Changing an antibody Fv against a Parabacteroides johnsonii protein

The target was the DUF4248 domain-containing protein from Parabacteroides johnsonii.

Target sequence: MQEATFRIRPYSKRELASLYFPETPTIDSTVSNLRLWIKRNGEVSEKLRETGYRTHSKIFTLRQVRILVEIFGEP

Starting Fv, numbered sequentially along each chain: VH: EVQLVESGGGLVQPGGSLRLSCAASGFTLYNKTIHWVRQAPGKGLEWVAYIKQIVGSTSYADSVKGRFTISADTSKNTAYLQMNSLRAEDTAVYYCARESRKYIPEELVYILIGFAYWGQGTLVTVSS VL: DIQMTQSPSSLSASVGDRVTITCRASQSISNFLAWYQQKPGKAPKLLIYSASSLQSGVPSRFSGSRSGTDFTLTISSLQPEDFATYYCQQVYGLPWTFGQGTKVEIK

All structures and binding outcomes here were computed, and none was measured.

1. VH Leu108Val with VH Tyr110Asn was expected to lower affinity sharply. In the starting design, these CDR-H3 residues paired backbone to backbone with target Ile8 and Phe6, respectively, and the tyrosine lay against target Phe6, Ile8, Val69 and Glu74. The variant could not be placed reliably. A small, polar asparagine probably covered that largely hydrophobic patch poorly, though the valine may also have mattered. Neither change was kept.

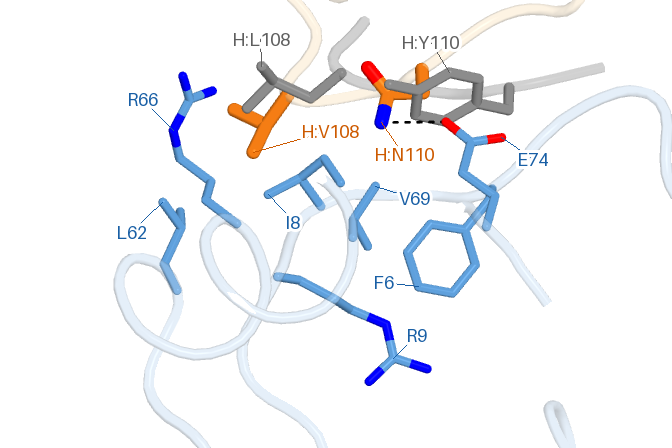
VH Tyr110Asn and Leu108Val near target Phe6, Ile8, Val69 and Glu74, with old side chains gray, new ones orange and target residues blue. Throughout, dashed lines are the polar contacts of just the one model drawn; the text follows the consensus of the predictions, so the two can differ.

2. When it came to VH Arg101Leu with VH Leu108Phe, predicted binding got far worse. VH Arg101 had formed a salt bridge with target Glu74 and a hydrogen bond to the backbone of target Pro75. A leucine side chain could supply neither, but without a dependable pose, that loss could not be separated from the bulkier ring at VH 108. Both were dropped.

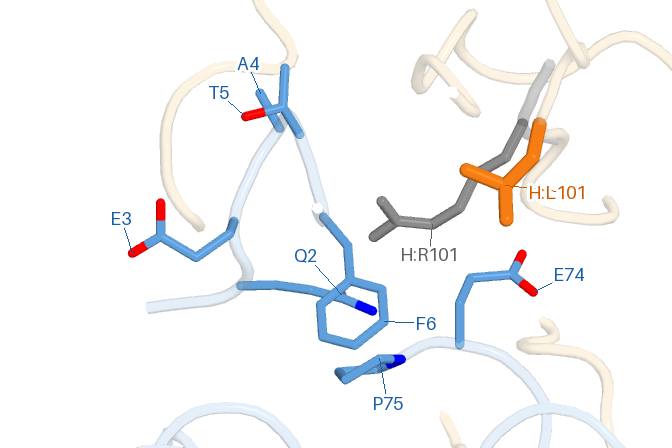
VH Arg101Leu, laid onto the earlier design's pose, near target Glu74 and Pro75.

3. Bottom line on VH Asn31Lys, Gly56Pro and Leu108Val with VL Leu94His: much poorer predicted binding. Previously, VH Asn31 had grazed target residues Glu70 to Gly73, VH Gly56 had brushed target Trp37, and VL Leu94 had just reached target Glu23. No trustworthy complex emerged. Proline may have strained CDR-H2, though VH Leu108 had again changed too. The set was discarded.

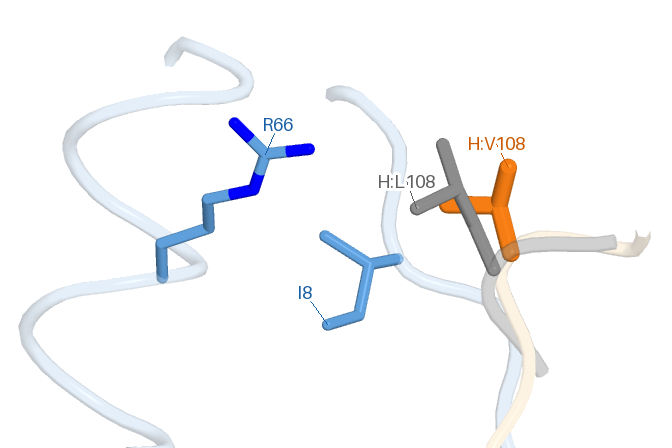
VH Leu108Val with target Ile8 and Arg66.

4. In this model, VH Asn31Asp with VH Leu108Val appeared to leave the binder far worse at binding, with no reliable pose. Aspartate would have brought a negative charge near target Glu70, and valine might have disturbed the backbone pairing with target Ile8. Both explanations were only inferences, and the starting design stayed.

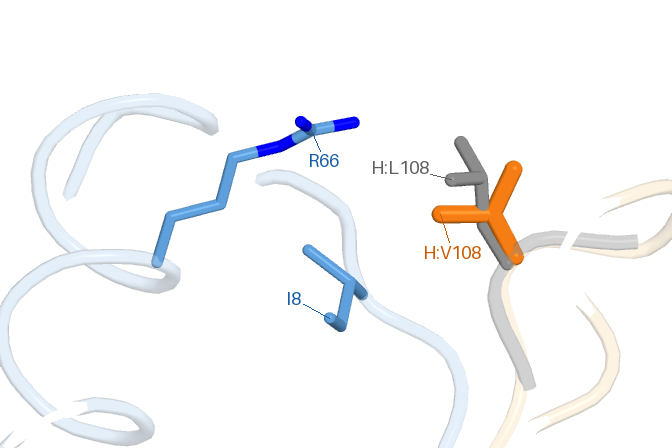
Target Ile8 and Arg66 beside VH Leu108Val.

5. VH Tyr103Phe, Tyr110Asp and Leu112Ile with VL Leu94Gln were expected to lower affinity greatly. VH Tyr103 had rested on target Ile8, and VH Leu112 had met target Ala4 through packing and backbone pairing. The new contacts could not be established. Putting a charged aspartate where VH Tyr110 had covered hydrophobic residues seemed the likeliest problem. Nothing was carried forward.

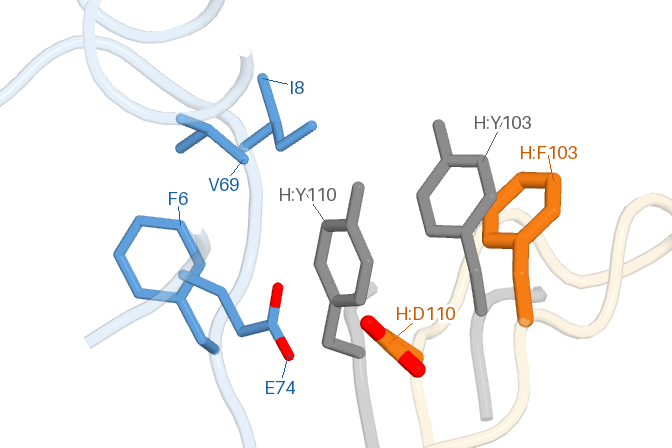
VH Tyr110Asp and Tyr103Phe, laid onto the earlier design's pose, with target Phe6, Ile8, Val69 and Glu74.

6. As for VH Thr58Ser with VL Leu94Glu, modelled binding got worse. Both original residues had lightly touched target Glu23. The serine still did, but the glutamate sat by target Met1 and Gln2, possibly reflecting repulsion between like charges. Despite new contacts with target Gln2 and Trp37, the hydrogen bonds from VH Ser59 to target Glu23 and from VH Arg101 to target Pro75 disappeared. The pair was dropped.

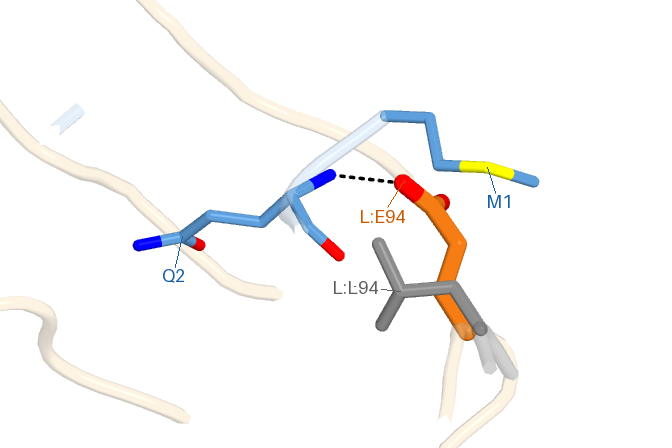
VL Leu94Glu near target Met1 and Gln2, with the old binder laid onto the new pose.

7. Bottom line on VH Tyr30Gly: predicted binding was about the same. Neither residue made a stable target contact from this CDR-H1 position, which probably explained why removing a whole ring mattered so little. The tyrosine stayed.

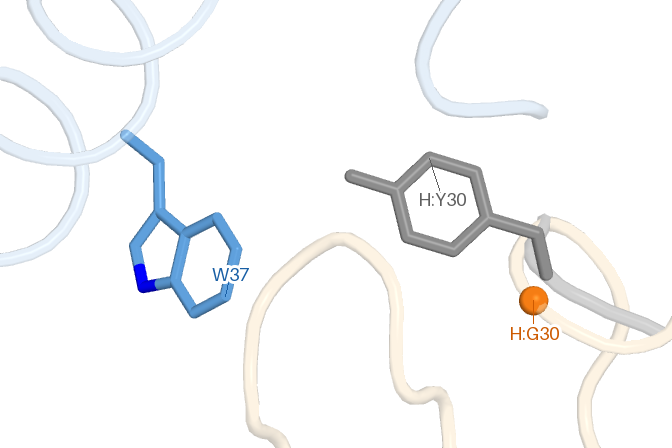
VH Tyr30Gly with target Trp37.

8. In this model, VH Thr33Tyr appeared to leave the binder better at binding. The threonine in CDR-H1 had made no lasting contact, whereas the longer tyrosine reached target Pro75, and aromatic rings generally sit well against proline. VH Asn31 and Lys52 also gained hydrogen bonds to the backbones of target Ile71 and Phe72, respectively. This became the best design so far.

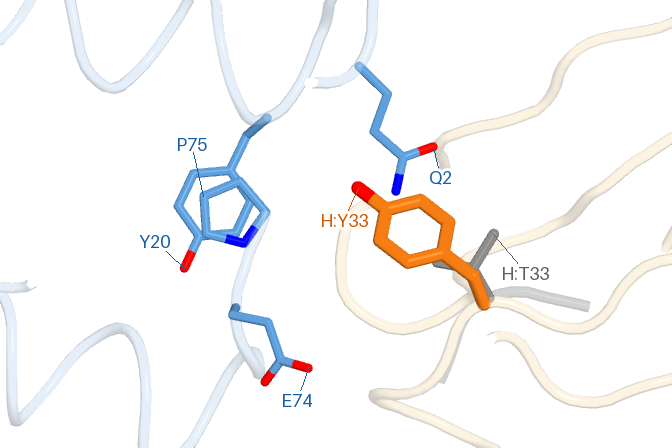
VH Thr33Tyr among target Gln2, Tyr20, Glu74 and Pro75.

9. VH Ser59Met was expected to leave affinity roughly intact. Serine had both touched and hydrogen-bonded to target Glu23, while methionine kept only the packing. That suggested the bond was worth little, or that the longer side chain made up for it. The serine was retained.

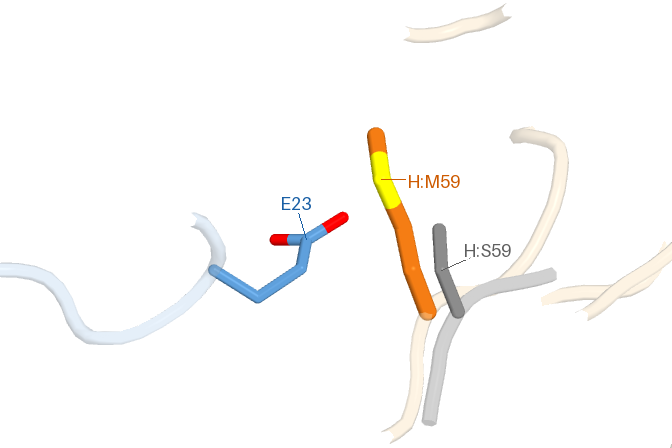
VH Ser59Met beside target Glu23.

10. When it came to VH Lys52Ala, Ile54Val, Val55Ile and Arg101Lys, computed binding got worse. Alanine lost the lysine's hydrogen bonds to the backbones of target Phe72 and Glu74, and VH Val54 kept target Phe72 but lost Ile71. VH Ile55 preserved the contacts with target Tyr20, Phe21, Trp37 and Phe72, while VH Lys101 formed a salt bridge with target Glu74. Losing VH Lys52 was therefore a plausible cause, though hydrogen bonds to target Ile71 and Arg7 also vanished elsewhere. None was kept.

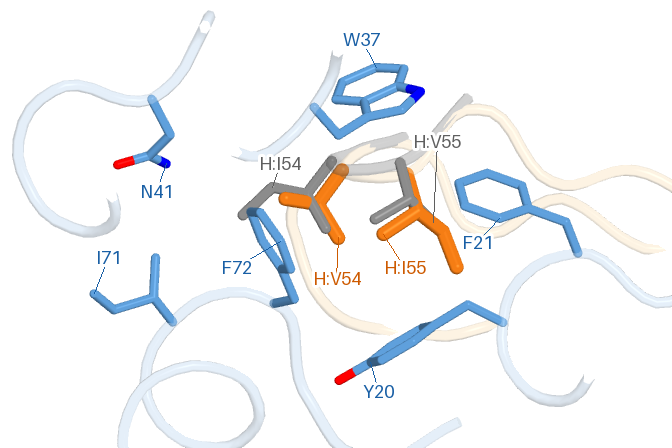
VH Val55Ile and Ile54Val among target Tyr20, Phe21, Trp37, Ile71 and Phe72.

11. Bottom line on VH Tyr33Arg, Ile54Leu, Gly56Ile and Ile111Ser: poorer predicted binding. The arginine lay against target Gln2 instead of Pro75, and the leucine traded target Ile71 for Trp37. VH Ile56 found no steady partner, and VH Ser111 only skimmed target Ala4 and Thr5. Neighbouring VH Val55 lost its backbone hydrogen bond to target Trp37 and its contact with Phe72, suggesting that CDR-H2 had shifted. The set was discarded.

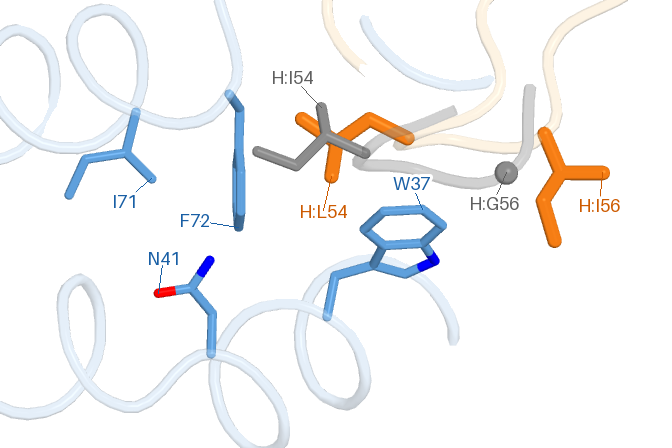
VH Ile54Leu and Gly56Ile near target Trp37, Asn41, Ile71 and Phe72.

12. In this model, VH Ser57Thr, Ser59Glu and Leu108Ile with VL Val91Ile appeared to leave binding far worse. VH Ser57 had only brushed target Tyr20 and Pro22, as VL Val91 had target Ala4. With no credible pose, the cause stayed open. Glutamate might have repelled target Glu23, and isoleucine might have upset the CDR-H3 backbone pairing. The best design so far was unchanged.

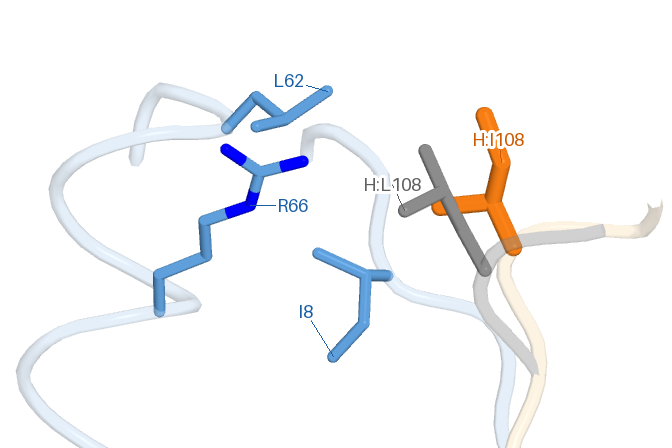
VH Leu108Ile with target Ile8, Leu62 and Arg66.

13. VH Ile54Lys with VH Leu108Met was expected to lower affinity substantially. Methionine kept the backbone pairing with target Ile8, while lysine lay against target Trp37 and Phe72 and made hydrogen bonds with Trp37 and the Ile71 backbone. However, VH Asn31 lost its hold on target Ile71 and Phe72, and VH Lys52 lost its bond to target Phe72. A long, charged residue may have displaced its neighbours, but the contacts did not fully explain so large a drop. Neither change was kept.

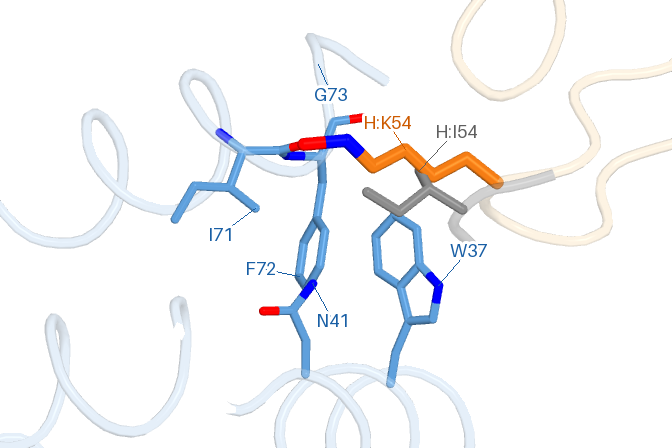
VH Ile54Lys near target Trp37, Asn41, Ile71, Phe72 and Gly73.

14. As for VH Ile54Ala with VH Leu112Met, predicted binding got better. Alanine gave up target Ile71 but still touched Phe72, and methionine kept leucine's packing and backbone bond with target Ala4. Nearby, VH Tyr30 gained a hydrogen bond to target Asn41, and VH Asn31 settled against target Gly73. Less bulk at VH 54 may have let CDR-H1 approach, although neither change was tested alone. Both entered the best design so far.

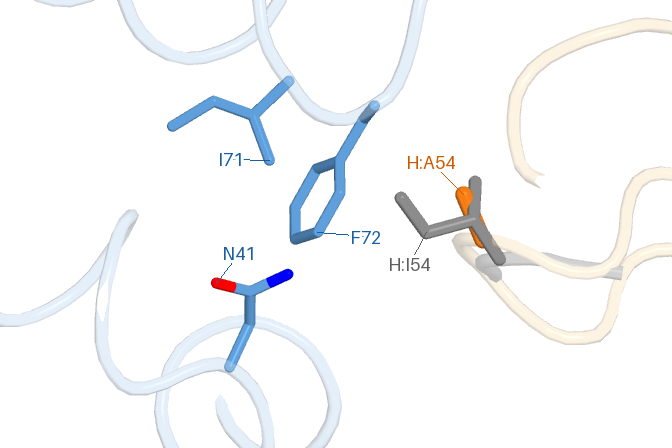
VH Ile54Ala with target Asn41, Ile71 and Phe72.

15. Bottom line on VH Arg101Asn with VL Phe32Trp, Tyr92Arg and Leu94Lys: improved predicted binding. Asparagine replaced the salt bridge to target Glu74 with a hydrogen bond, lost the bond to Pro75 and touched Met1. VL Lys94 left target Gln2 for a salt bridge with Glu23, consistent with a preference for positive charge there. VL Trp32 still covered target Ala4 and Thr5, and VL Arg92 remained peripheral. VH Tyr33 and Tyr50 gained hydrogen bonds to target Gln2, as did VH Lys52 to the target Gly73 backbone, while VH Ser57 lost its bond to target Tyr20 and VH Tyr103 left target Ile8. No single change could be credited, and all were carried forward.

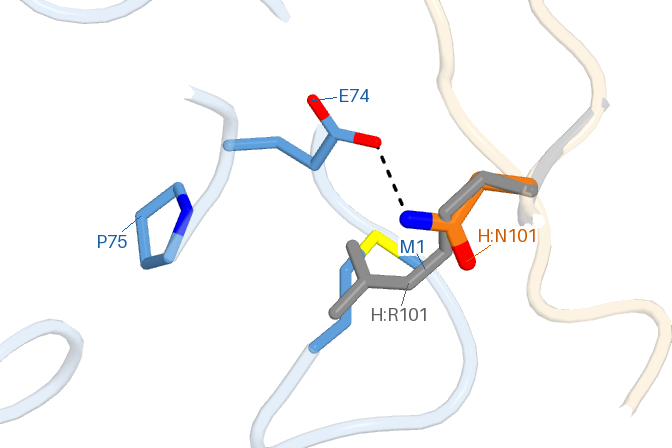
VH Arg101Asn with target Met1, Glu74 and Pro75.

16. In this model, VH Tyr33Gly with VH Ala54Ile appeared to leave the binder far worse at binding. Glycine lost the tyrosine's contacts with target Gln2 and Pro75, while isoleucine, like alanine, touched only target Phe72. Hydrogen bonds from VH Tyr30, Tyr50 and Lys52 to target Asn41, Gln2 and Phe72, respectively, also went, suggesting that the surrounding network had loosened. Both changes were dropped.

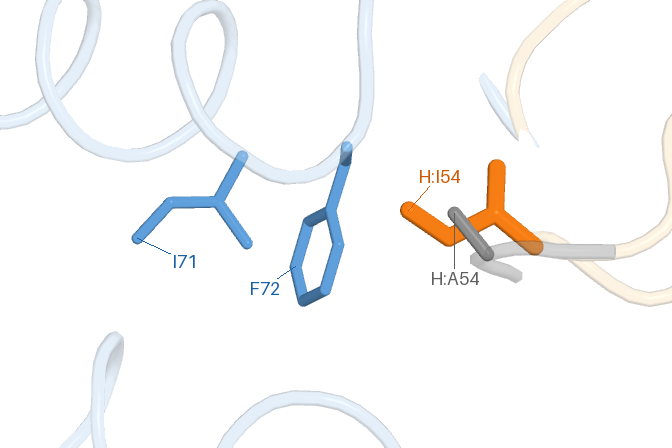
VH Ala54Ile beside target Ile71 and Phe72.

17. VH Tyr33Gly, Ser59Thr and Tyr110Phe with VL Arg92Gly were expected to lower affinity sharply. Phenylalanine preserved the old contacts except target Met1, threonine touched target Glu23 without hydrogen bonding, and VL Gly92 merely grazed target Gln2. VH Gly33 again lost target Gln2 and Pro75, and VH Tyr50 and Lys52 lost hydrogen bonds. The repeated pattern pointed to the missing VH Tyr33 without proving it responsible. None was kept.

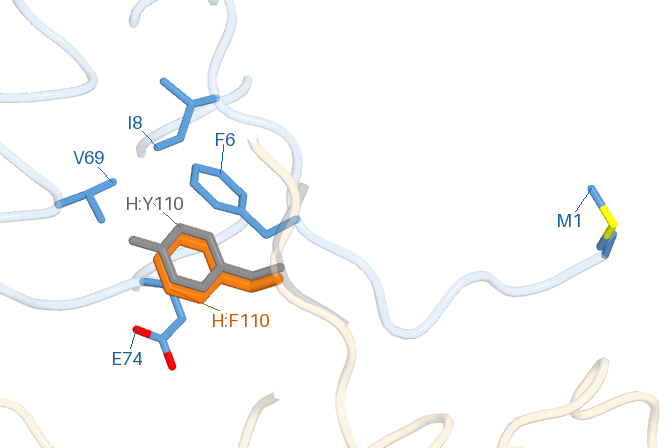
VH Tyr110Phe among target Met1, Phe6, Ile8, Val69 and Glu74.

18. When it came to VH Tyr33Thr with VL Arg92Lys, modelled binding got worse. Lysine kept the positive charge and only skimmed the target's N-terminus, whereas threonine reached neither target Gln2 nor Pro75. VH Tyr103 regained target Ile8, but VH Tyr50, Lys52 and Glu99 lost hydrogen bonds to target Gln2, Gly73 and Met1, respectively. Removing the ring seemed the likelier cause, and the pair was discarded.

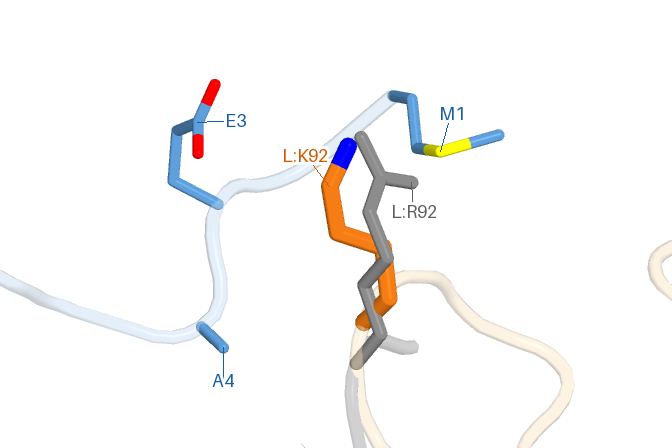
VL Arg92Lys near target Met1, Glu3 and Ala4.

The overall best design came from trial 15. It carried VH Thr33Tyr, Ile54Ala, Arg101Asn and Leu112Met with VL Phe32Trp, Tyr92Arg and Leu94Lys. It was predicted to bind far better than the start, with a confidently modelled interface.

Final sequence: VH: EVQLVESGGGLVQPGGSLRLSCAASGFTLYNKYIHWVRQAPGKGLEWVAYIKQAVGSTSYADSVKGRFTISADTSKNTAYLQMNSLRAEDTAVYYCARESNKYIPEELVYIMIGFAYWGQGTLVTVSS VL: DIQMTQSPSSLSASVGDRVTITCRASQSISNWLAWYQQKPGKAPKLLIYSASSLQSGVPSRFSGSRSGTDFTLTISSLQPEDFATYYCQQVRGKPWTFGQGTKVEIK

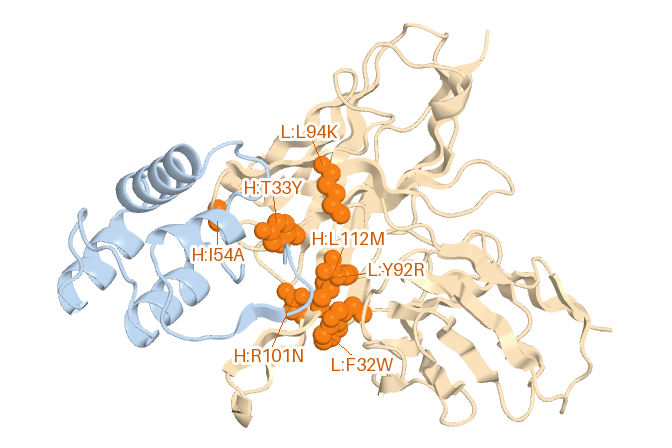
The whole final complex, with the target pale blue, the binder pale orange and side chains that differ from the start as orange spheres.

The predictions favored a CDR-H3 that paired its backbone with target Ile8, Phe6 and Ala4 through VH 108, 110 and 112, with an aromatic ring at VH 110 covering target Phe6, Ile8 and Val69. Leucine was the safest choice at VH 108: every variant replacing it fared far worse, though always alongside other changes.

The clearest preference was for tyrosine at VH 33, the only improvement isolated by a single change, which ultimately reached both target Pro75 and Gln2. Around target Phe72, the favored arrangement had VH Lys52 donating hydrogen bonds to the target backbone, a small residue at VH 54, and a hydrophobic one at VH 55 against the aromatic cluster. With less certainty, the predictions also favored a hydrogen-bond donor at VH 101 for target Glu74, an aromatic at VL 32 over target Ala4 and Thr5, and a positive charge at VL 94 for target Glu23.

On the evidence of combined changes, the predictions argued against acidic residues facing target Glu23, small polar or charged residues at VH 110, lysine at VH 54, replacing VH Gly56, and trimming VH Tyr33 or Lys52.